Engineer: The target is a bacterial ABM domain-containing protein, and the site is mainly a helical face beside a strand. The binder is a nanobody, numbered sequentially along its chain.

Target sequence: MSKVILKGYIIASDFDLAAVKKELAIHILLTRQEEGCLVFEVSQDKKNMNRFNVYEEFTSQEAFNAHQQRLTNTEWGKISSQLKKYYKISDNN

Starting nanobody: QVQLVETGGGLVQPGGSLRLSCTASGFTFSEENMTWYRQAPGKQRELVAVIRPDDGSGNYTDSVRGRFTISRDNTKNMVYLQMNSLKPEDTAVYYCNVVFSDSWGQGTQVTVSS

Predicted starting complex, target first:
């Protein structure tokens, strides 16, 4: 079983910041209860309030794909689709 | 500075109910998601429920969905957690907060004992 790891960050403009914080809280809650989600950590960067550092682990590519599909119809999915995201995705480290 | 005061915890039997309250200050309460967390002995603090600032809709982990209800009163800067059908696994210290705050209150102990 190949574990999938996502690591990186998201940048929210000053205009988007309130909406990102609002929806990201709900996204964190829902993602952590998904089957196959091992780790889902998001933190606001201490030196850049517009940057959110992300670390995720899923049990398999299938679990990660299911997570991505869930996002398509969420408020987080709508807001995040236009955010600058800098991710590195790996499996089987 | 964010300040949070949790109250309403106690000892209840399985199947019982409690209502937790949280008074919050030091931020624009009406603009923030408010959250309840819990921390069981020997475990990390976990997010349990989130309530939106605008429409007051709540979101819950599966373990509490249907049993817990989060609500808020923006005029009093208060958030609540109505806990029904309590189980021993709900035993924890409960905390309220805003998601990205490093400031925590003392929490309120909920103990569900058979």
């Amino acid at each position: 079983m190949s574990k999938v790891i996502l690591k990186g960050y998201i940048i929210a403009s000053d205009f988007d910041l309130a909406a990102v914080k609002k929806e990201l809280a709900i996204h964190i809650l829902l993602t952590r209860q998904e089957e196959g989600c091992l780790v889902f950590e998001v933190s606001q960067d201490k030196k850049n309030m517009n940057r959110f550092n992300v670390y995720e682990e899923f049990t398999s590519q299938e679990a990660f794909n299911a997570h991505q599909q869930r996002l398509t119809n969420t408020e987080w999915g709508k807001i995040s689709s236009q955010l600058k995201k800098y991710y590195k995705i790996s499996d089987n480290n | 500075q964010v300040q949070l005061v949790e109250t309403g915890g106690g000892l209840v039997q399985p199947g019982g109910s409690l209502r937790l309250s949280c008074t919050a200050s030091g931020f624009t309460f009406s603009e923030e998601n408010m959250t309840w967390y819990r921390q069981a002995p020997g475990k990390q603090r976990e997010l349990v429920a989130v309530i939106r600032p605008d429409d007051g809709s709540g979101n819950y982990t599966d373990s509490v969905r249907g049993r817990f209800t989060i609500s808020r009163d923006n005029t009093k800067n208060m958030v609540y957690l109505q806990m029904n059908s309590l189980k021993p696994e709900d035993t924890a210290v409960y905390y309220c907060n805003v998601v990205f705050s490093d400031s925590w209150g003392q929490g309120t102990q909920v103990t569900v004992s058979s």

Analyst: Every structure and binding verdict here comes from computation, not measurement. Initially, binder Arg52 and Asp54 form salt bridges with target Glu23 and Lys22, respectively. Binder Leu47, Val50 and Phe100 cover a hydrophobic stretch including target Ile26, Ile28 and Leu29.

Engineer: What does a round with p.Arg52Tyr and p.Asn59Phe do?

Analyst: It is predicted to diminish binding sharply. Both original residues touch target Ile26, and tyrosine cannot keep the salt bridge to Glu23. That loss may matter, but no reliable pose emerges to check it.

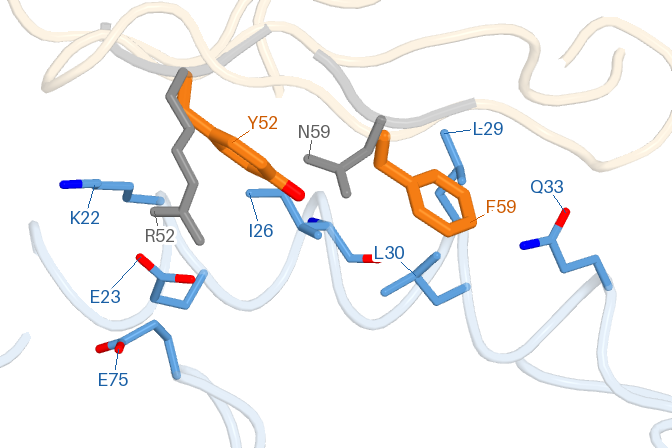
Changes p.Arg52Tyr and p.Asn59Phe overlaid on the earlier pose near target Glu23 and Ile26, with old side chains gray, new ones orange and target residues blue. The close-ups each come from a single predicted structure, whose polar contacts are dashed; some don't hold up in repeat predictions, and the text doesn't count them.

Engineer: And p.Val50Trp with p.Arg52Val?

Analyst: Predicted binding diminishes greatly, with no dependable pose. Tryptophan may crowd target Ile26 and Leu29, where valine fits, while position 52 again loses its charge.

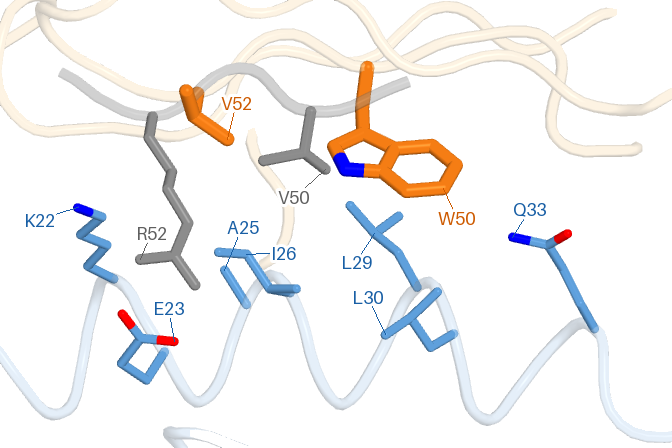
Changes p.Val50Trp and p.Arg52Val with target Glu23, Ile26 and Leu29.

Engineer: What about p.Val50Leu with p.Asp54Asn?

Analyst: This pair is also predicted to diminish binding greatly. It enlarges the side chain against target Ile26 and Leu29 and neutralizes the partner of Lys22. The pose is too uncertain to say which matters.

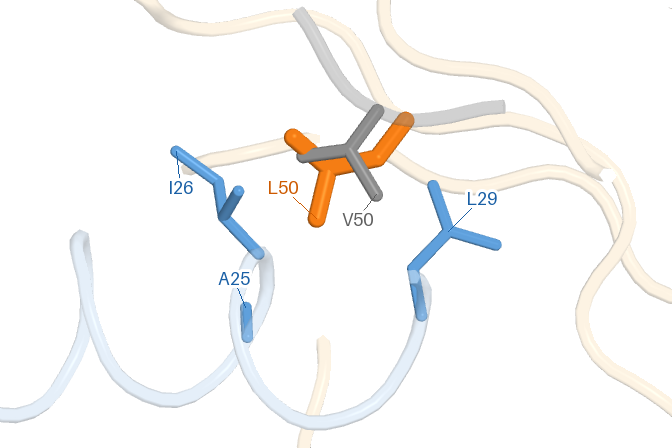
Change p.Val50Leu with target Ala25, Ile26 and Leu29.

Engineer: How does p.Val99Ala fare, in CDR3?

Analyst: It is predicted to boost binding and becomes the incumbent. Valine rests on target Ala25, whereas alanine only grazes Lys21 and Lys22. The smaller residue seems to let the binder resettle: some contacts go, but its Glu31 backbone hydrogen-bonds to target Lys22, and its Leu47 reaches target Ala25 and Ile28.

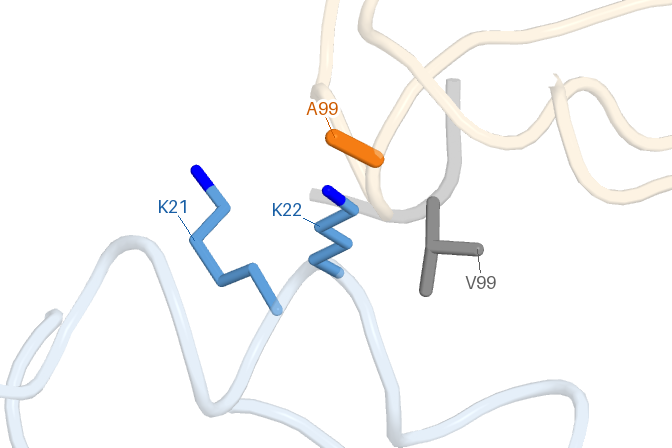
Change p.Val99Ala near target Lys21 and Lys22, with the old binder overlaid on the new pose.

Engineer: With Ala99 kept, what does p.Thr35Met do in CDR1?

Analyst: It diminishes predicted binding. Methionine presses against target Ala25, which threonine only brushes, but the new contacts of binder Glu31 and Leu47 disappear. Despite gains elsewhere, bulk here may undo the resettling.

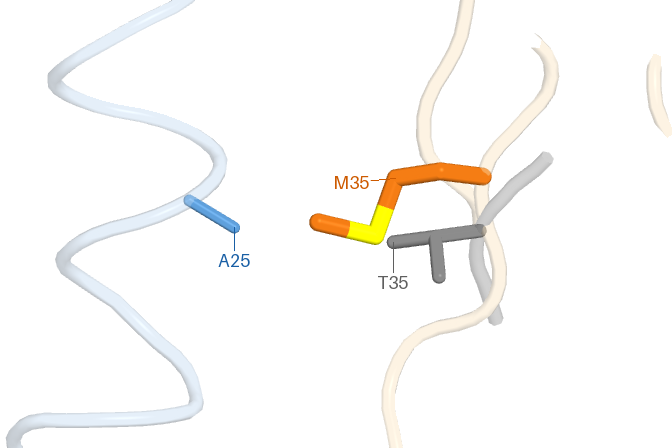
Change p.Thr35Met with target Ala25.

Engineer: And p.Glu31Gln with p.Phe100Gly?

Analyst: Binding is predicted to diminish. The binder sits differently, and its residue 31 loses the hydrogen bond to target Lys22. Binder Phe100 only skims target Lys21 in the incumbent, while the glycine backbone bonds to target Glu23. Neither change can be blamed alone.

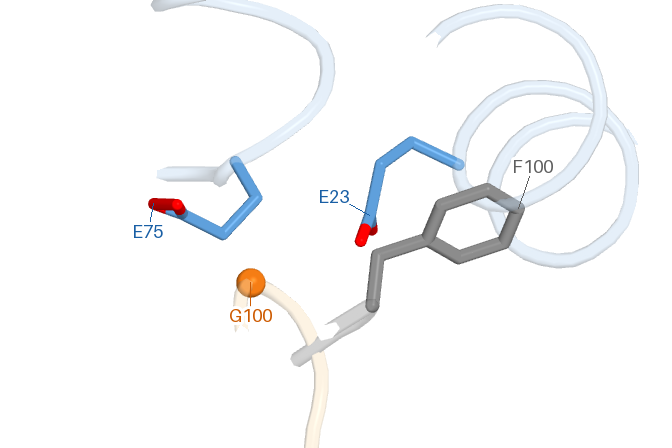
Change p.Phe100Gly near target Glu23 and Glu75, with the old binder overlaid on the new pose.

Engineer: What about p.Phe100Trp alone?

Analyst: That is predicted to diminish binding severely. Phenylalanine's light touch on target Lys21 gives way to no credible pose, perhaps because the larger ring cannot be accommodated.

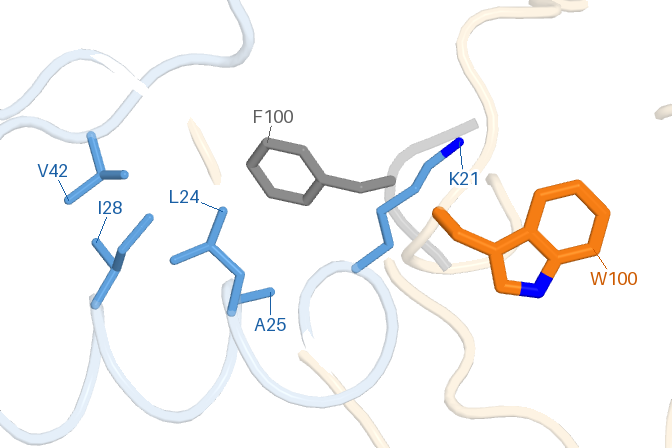
Change p.Phe100Trp overlaid on the earlier pose near target Lys21, Leu24 and Ile28.

Engineer: What comes of p.Val50Pro with p.Asn59Phe, in CDR2?

Analyst: Together they boost predicted binding, and both join the incumbent. Position 50 moves from target Ala25 and Ile26 to Ile26 and Leu29. Position 59 trades target Leu29 for Ile26 and Leu30, and binder Phe100 gains target Ile28. Two nonpolar rings plausibly suit this greasy patch, though their effects are not separated.

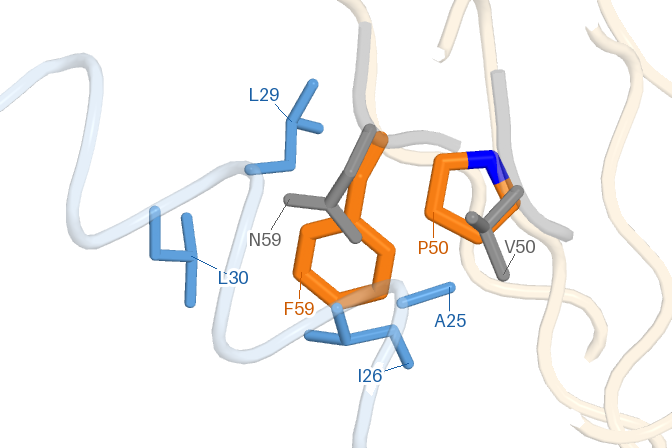
Changes p.Val50Pro and p.Asn59Phe with target Ile26, Leu29 and Leu30.

Engineer: And a round with p.Glu32Leu and p.Ser101Tyr?

Analyst: Modelled binding diminishes steeply. Position 32 loses a faint contact with target Lys22, and position 101 still just brushes target Lys21. These contacts do not explain so large a drop.

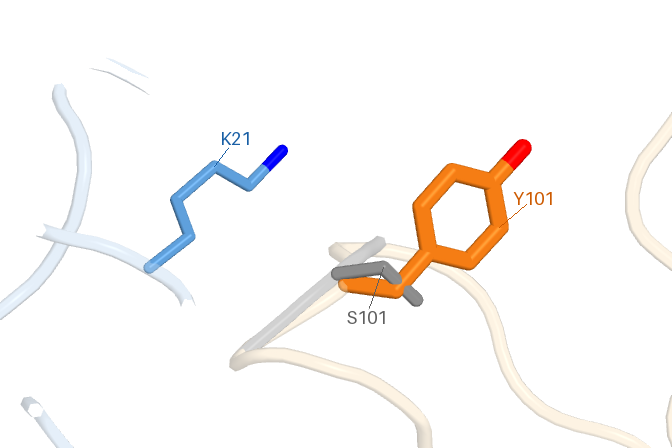
Change p.Ser101Tyr with target Lys21.

Engineer: How about p.Asn33Thr with p.Asp54Gly?

Analyst: They are predicted to boost binding, giving a new incumbent. Threonine, like asparagine, lies against target Lys22 and hydrogen-bonds to its backbone. Binder Asp54 by now has no stable contact, nor does glycine, and binder Leu47 loses target Ala25. The contacts leave the gain unexplained.

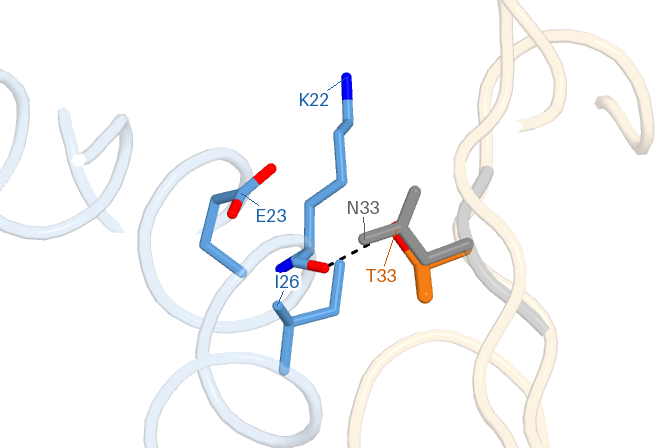
Change p.Asn33Thr with target Lys22, Glu23 and Ile26.

Engineer: What does p.Ala99Gln do?

Analyst: Expected binding diminishes. Alanine now rests on target Lys21; glutamine also reaches Lys22 and Ala25 and hydrogen-bonds to both lysine backbones. However, binder Phe100 loses target Ile28, so the added polar bonds may not repay the disturbed packing.

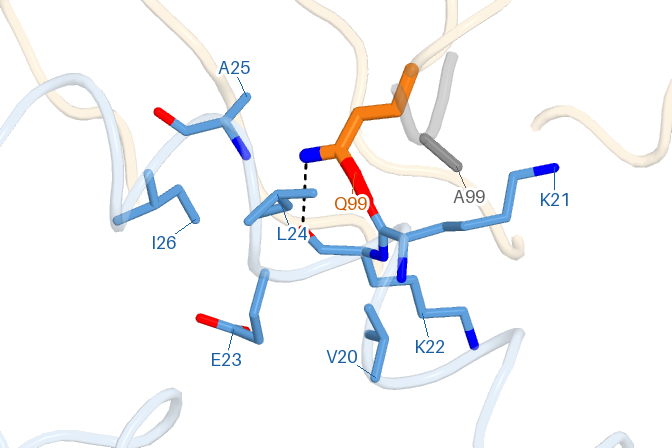
Change p.Ala99Gln with target Lys21, Lys22 and Ala25.

Engineer: And p.Thr33Leu with p.Pro50Ser?

Analyst: The pair is predicted to diminish binding. Leucine touches target Lys22 and Ile26 but lacks the hydroxyl that bonds to the Lys22 backbone. Small, polar serine only skims the patch proline covers. Binder Glu31 and Asp62 lose hydrogen bonds too, so several losses may contribute.

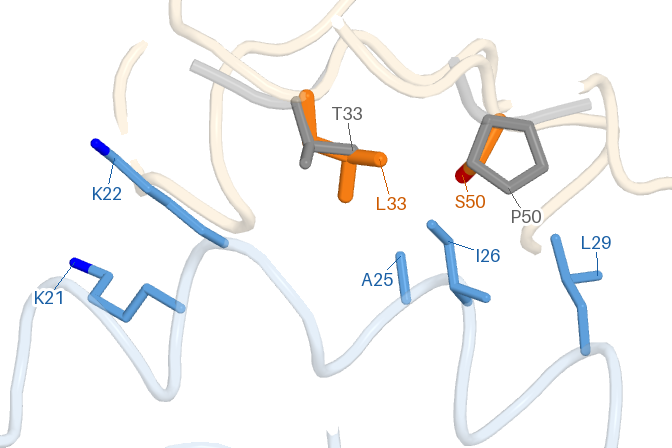
Changes p.Thr33Leu and p.Pro50Ser with target Lys22, Ile26 and Leu29.

Engineer: What about p.Arg52Gly with p.Pro53Glu?

Analyst: They greatly diminish predicted binding. Glycine gives up the salt bridge to target Glu23 and the contact with Ile26. Glutamate reaches target Ala18, where proline has no steady partner, and binder Glu32 pairs with target Lys21, but these gains apparently cannot compensate.

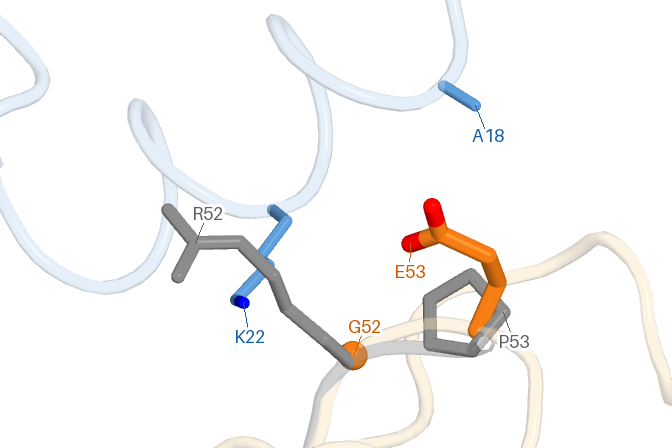
Changes p.Arg52Gly and p.Pro53Glu near target Ala18 and Lys22, with the old binder overlaid on the new pose.

Engineer: How does p.Pro50Arg fare?

Analyst: Binding is predicted to diminish sharply, and no trustworthy pose remains. A long, charged side chain probably fits poorly where proline meets target Ile26 and Leu29.

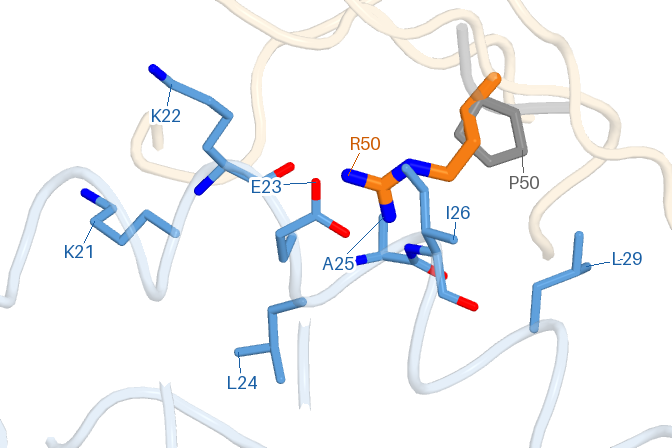
Change p.Pro50Arg overlaid on the earlier pose near target Ile26 and Leu29.

Engineer: And p.Ala99Val, restoring the starting residue?

Analyst: The reversal is predicted to diminish binding greatly. The binder shifts, with position 99 leaving target Lys21 for Ala25 and Leu29. Binder Glu31 and Thr33 both lose their hydrogen bonds to target Lys22, suggesting that branched valine pushes CDR1 out of place.

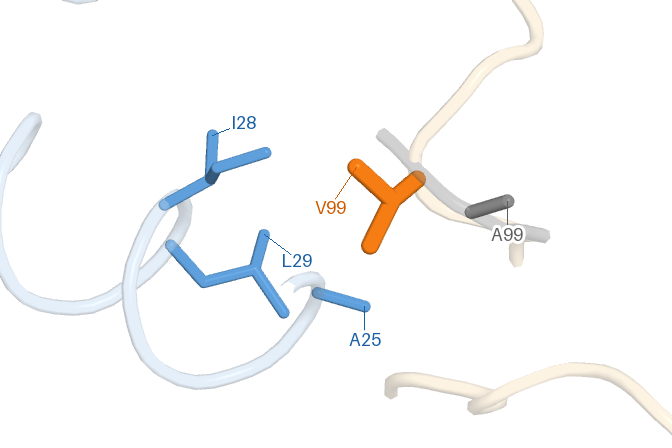
Change p.Ala99Val near target Ala25, Ile28 and Leu29, with the old binder overlaid on the new pose.

Engineer: What about p.Glu32Phe with p.Phe100Ser?

Analyst: Computed binding diminishes heavily, with no reliable pose. Binder Glu32 only grazes target Lys22, but binder Phe100 covers target Lys21, Leu24 and Ile28. Losing that ring is a plausible cause, though this round does not isolate it.

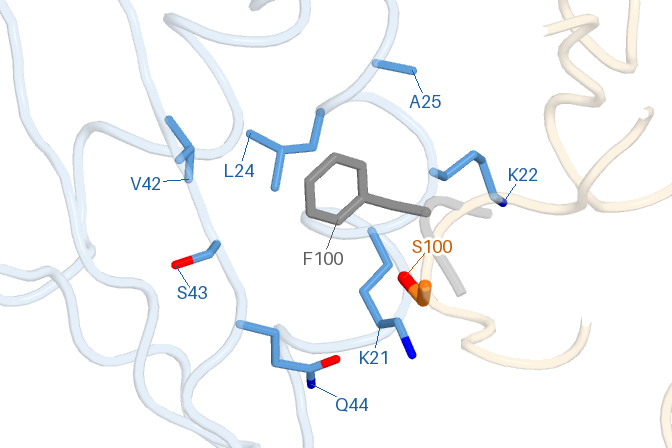
Change p.Phe100Ser overlaid on the earlier pose near target Lys21, Leu24 and Val42.

Engineer: Which design leads overall?

Analyst: The one carrying p.Asn33Thr, p.Val50Pro, p.Asp54Gly, p.Asn59Phe and p.Val99Ala. Together these are predicted to boost binding greatly over the start, with a confidently modelled interface.

Final nanobody: QVQLVETGGGLVQPGGSLRLSCTASGFTFSEETMTWYRQAPGKQRELVAPIRPGDGSGFYTDSVRGRFTISRDNTKNMVYLQMNSLKPEDTAVYYCNVAFSDSWGQGTQVTVSS

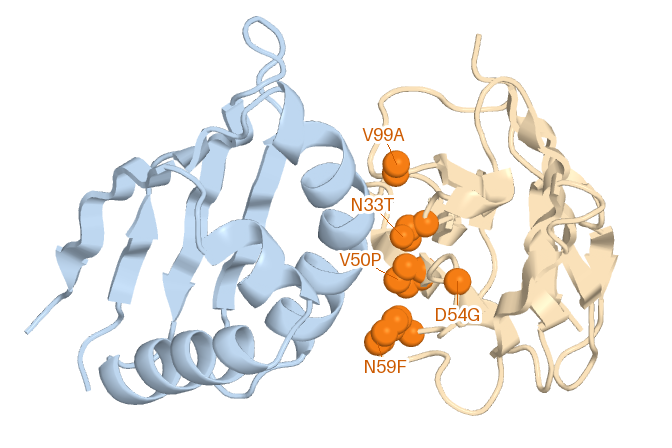
The final complex, with the target pale blue, the binder pale orange and side chains that differ from the start as orange spheres.

Engineer: So what does this target want from a binder?

Analyst: The predictions favor a hydrophobic center with polar anchors around it. Binder Leu47, Pro50, Phe59 and Phe100 supply nonpolar side chains for target Leu24, Ile26, Ile28, Leu29 and Leu30. At one end, binder Thr33 and the Glu31 backbone hydrogen-bond to target Lys22, while binder Arg52 offers a positive charge to target Glu23. At the other, the binder's framework residues Asp62 and Arg65 and its Tyr60 backbone hydrogen-bond to target Gln33.

They also favor a small residue at binder position 99, where alanine beats valine and glutamine. They argue against methionine at 35, arginine at 50 and tryptophan at 100. Replacing binder Glu32 or Arg52, or shrinking Phe100, also looks unfavorable, though that evidence comes only from paired changes. Above all, they disfavor added bulk that gains a local contact while displacing its neighbors.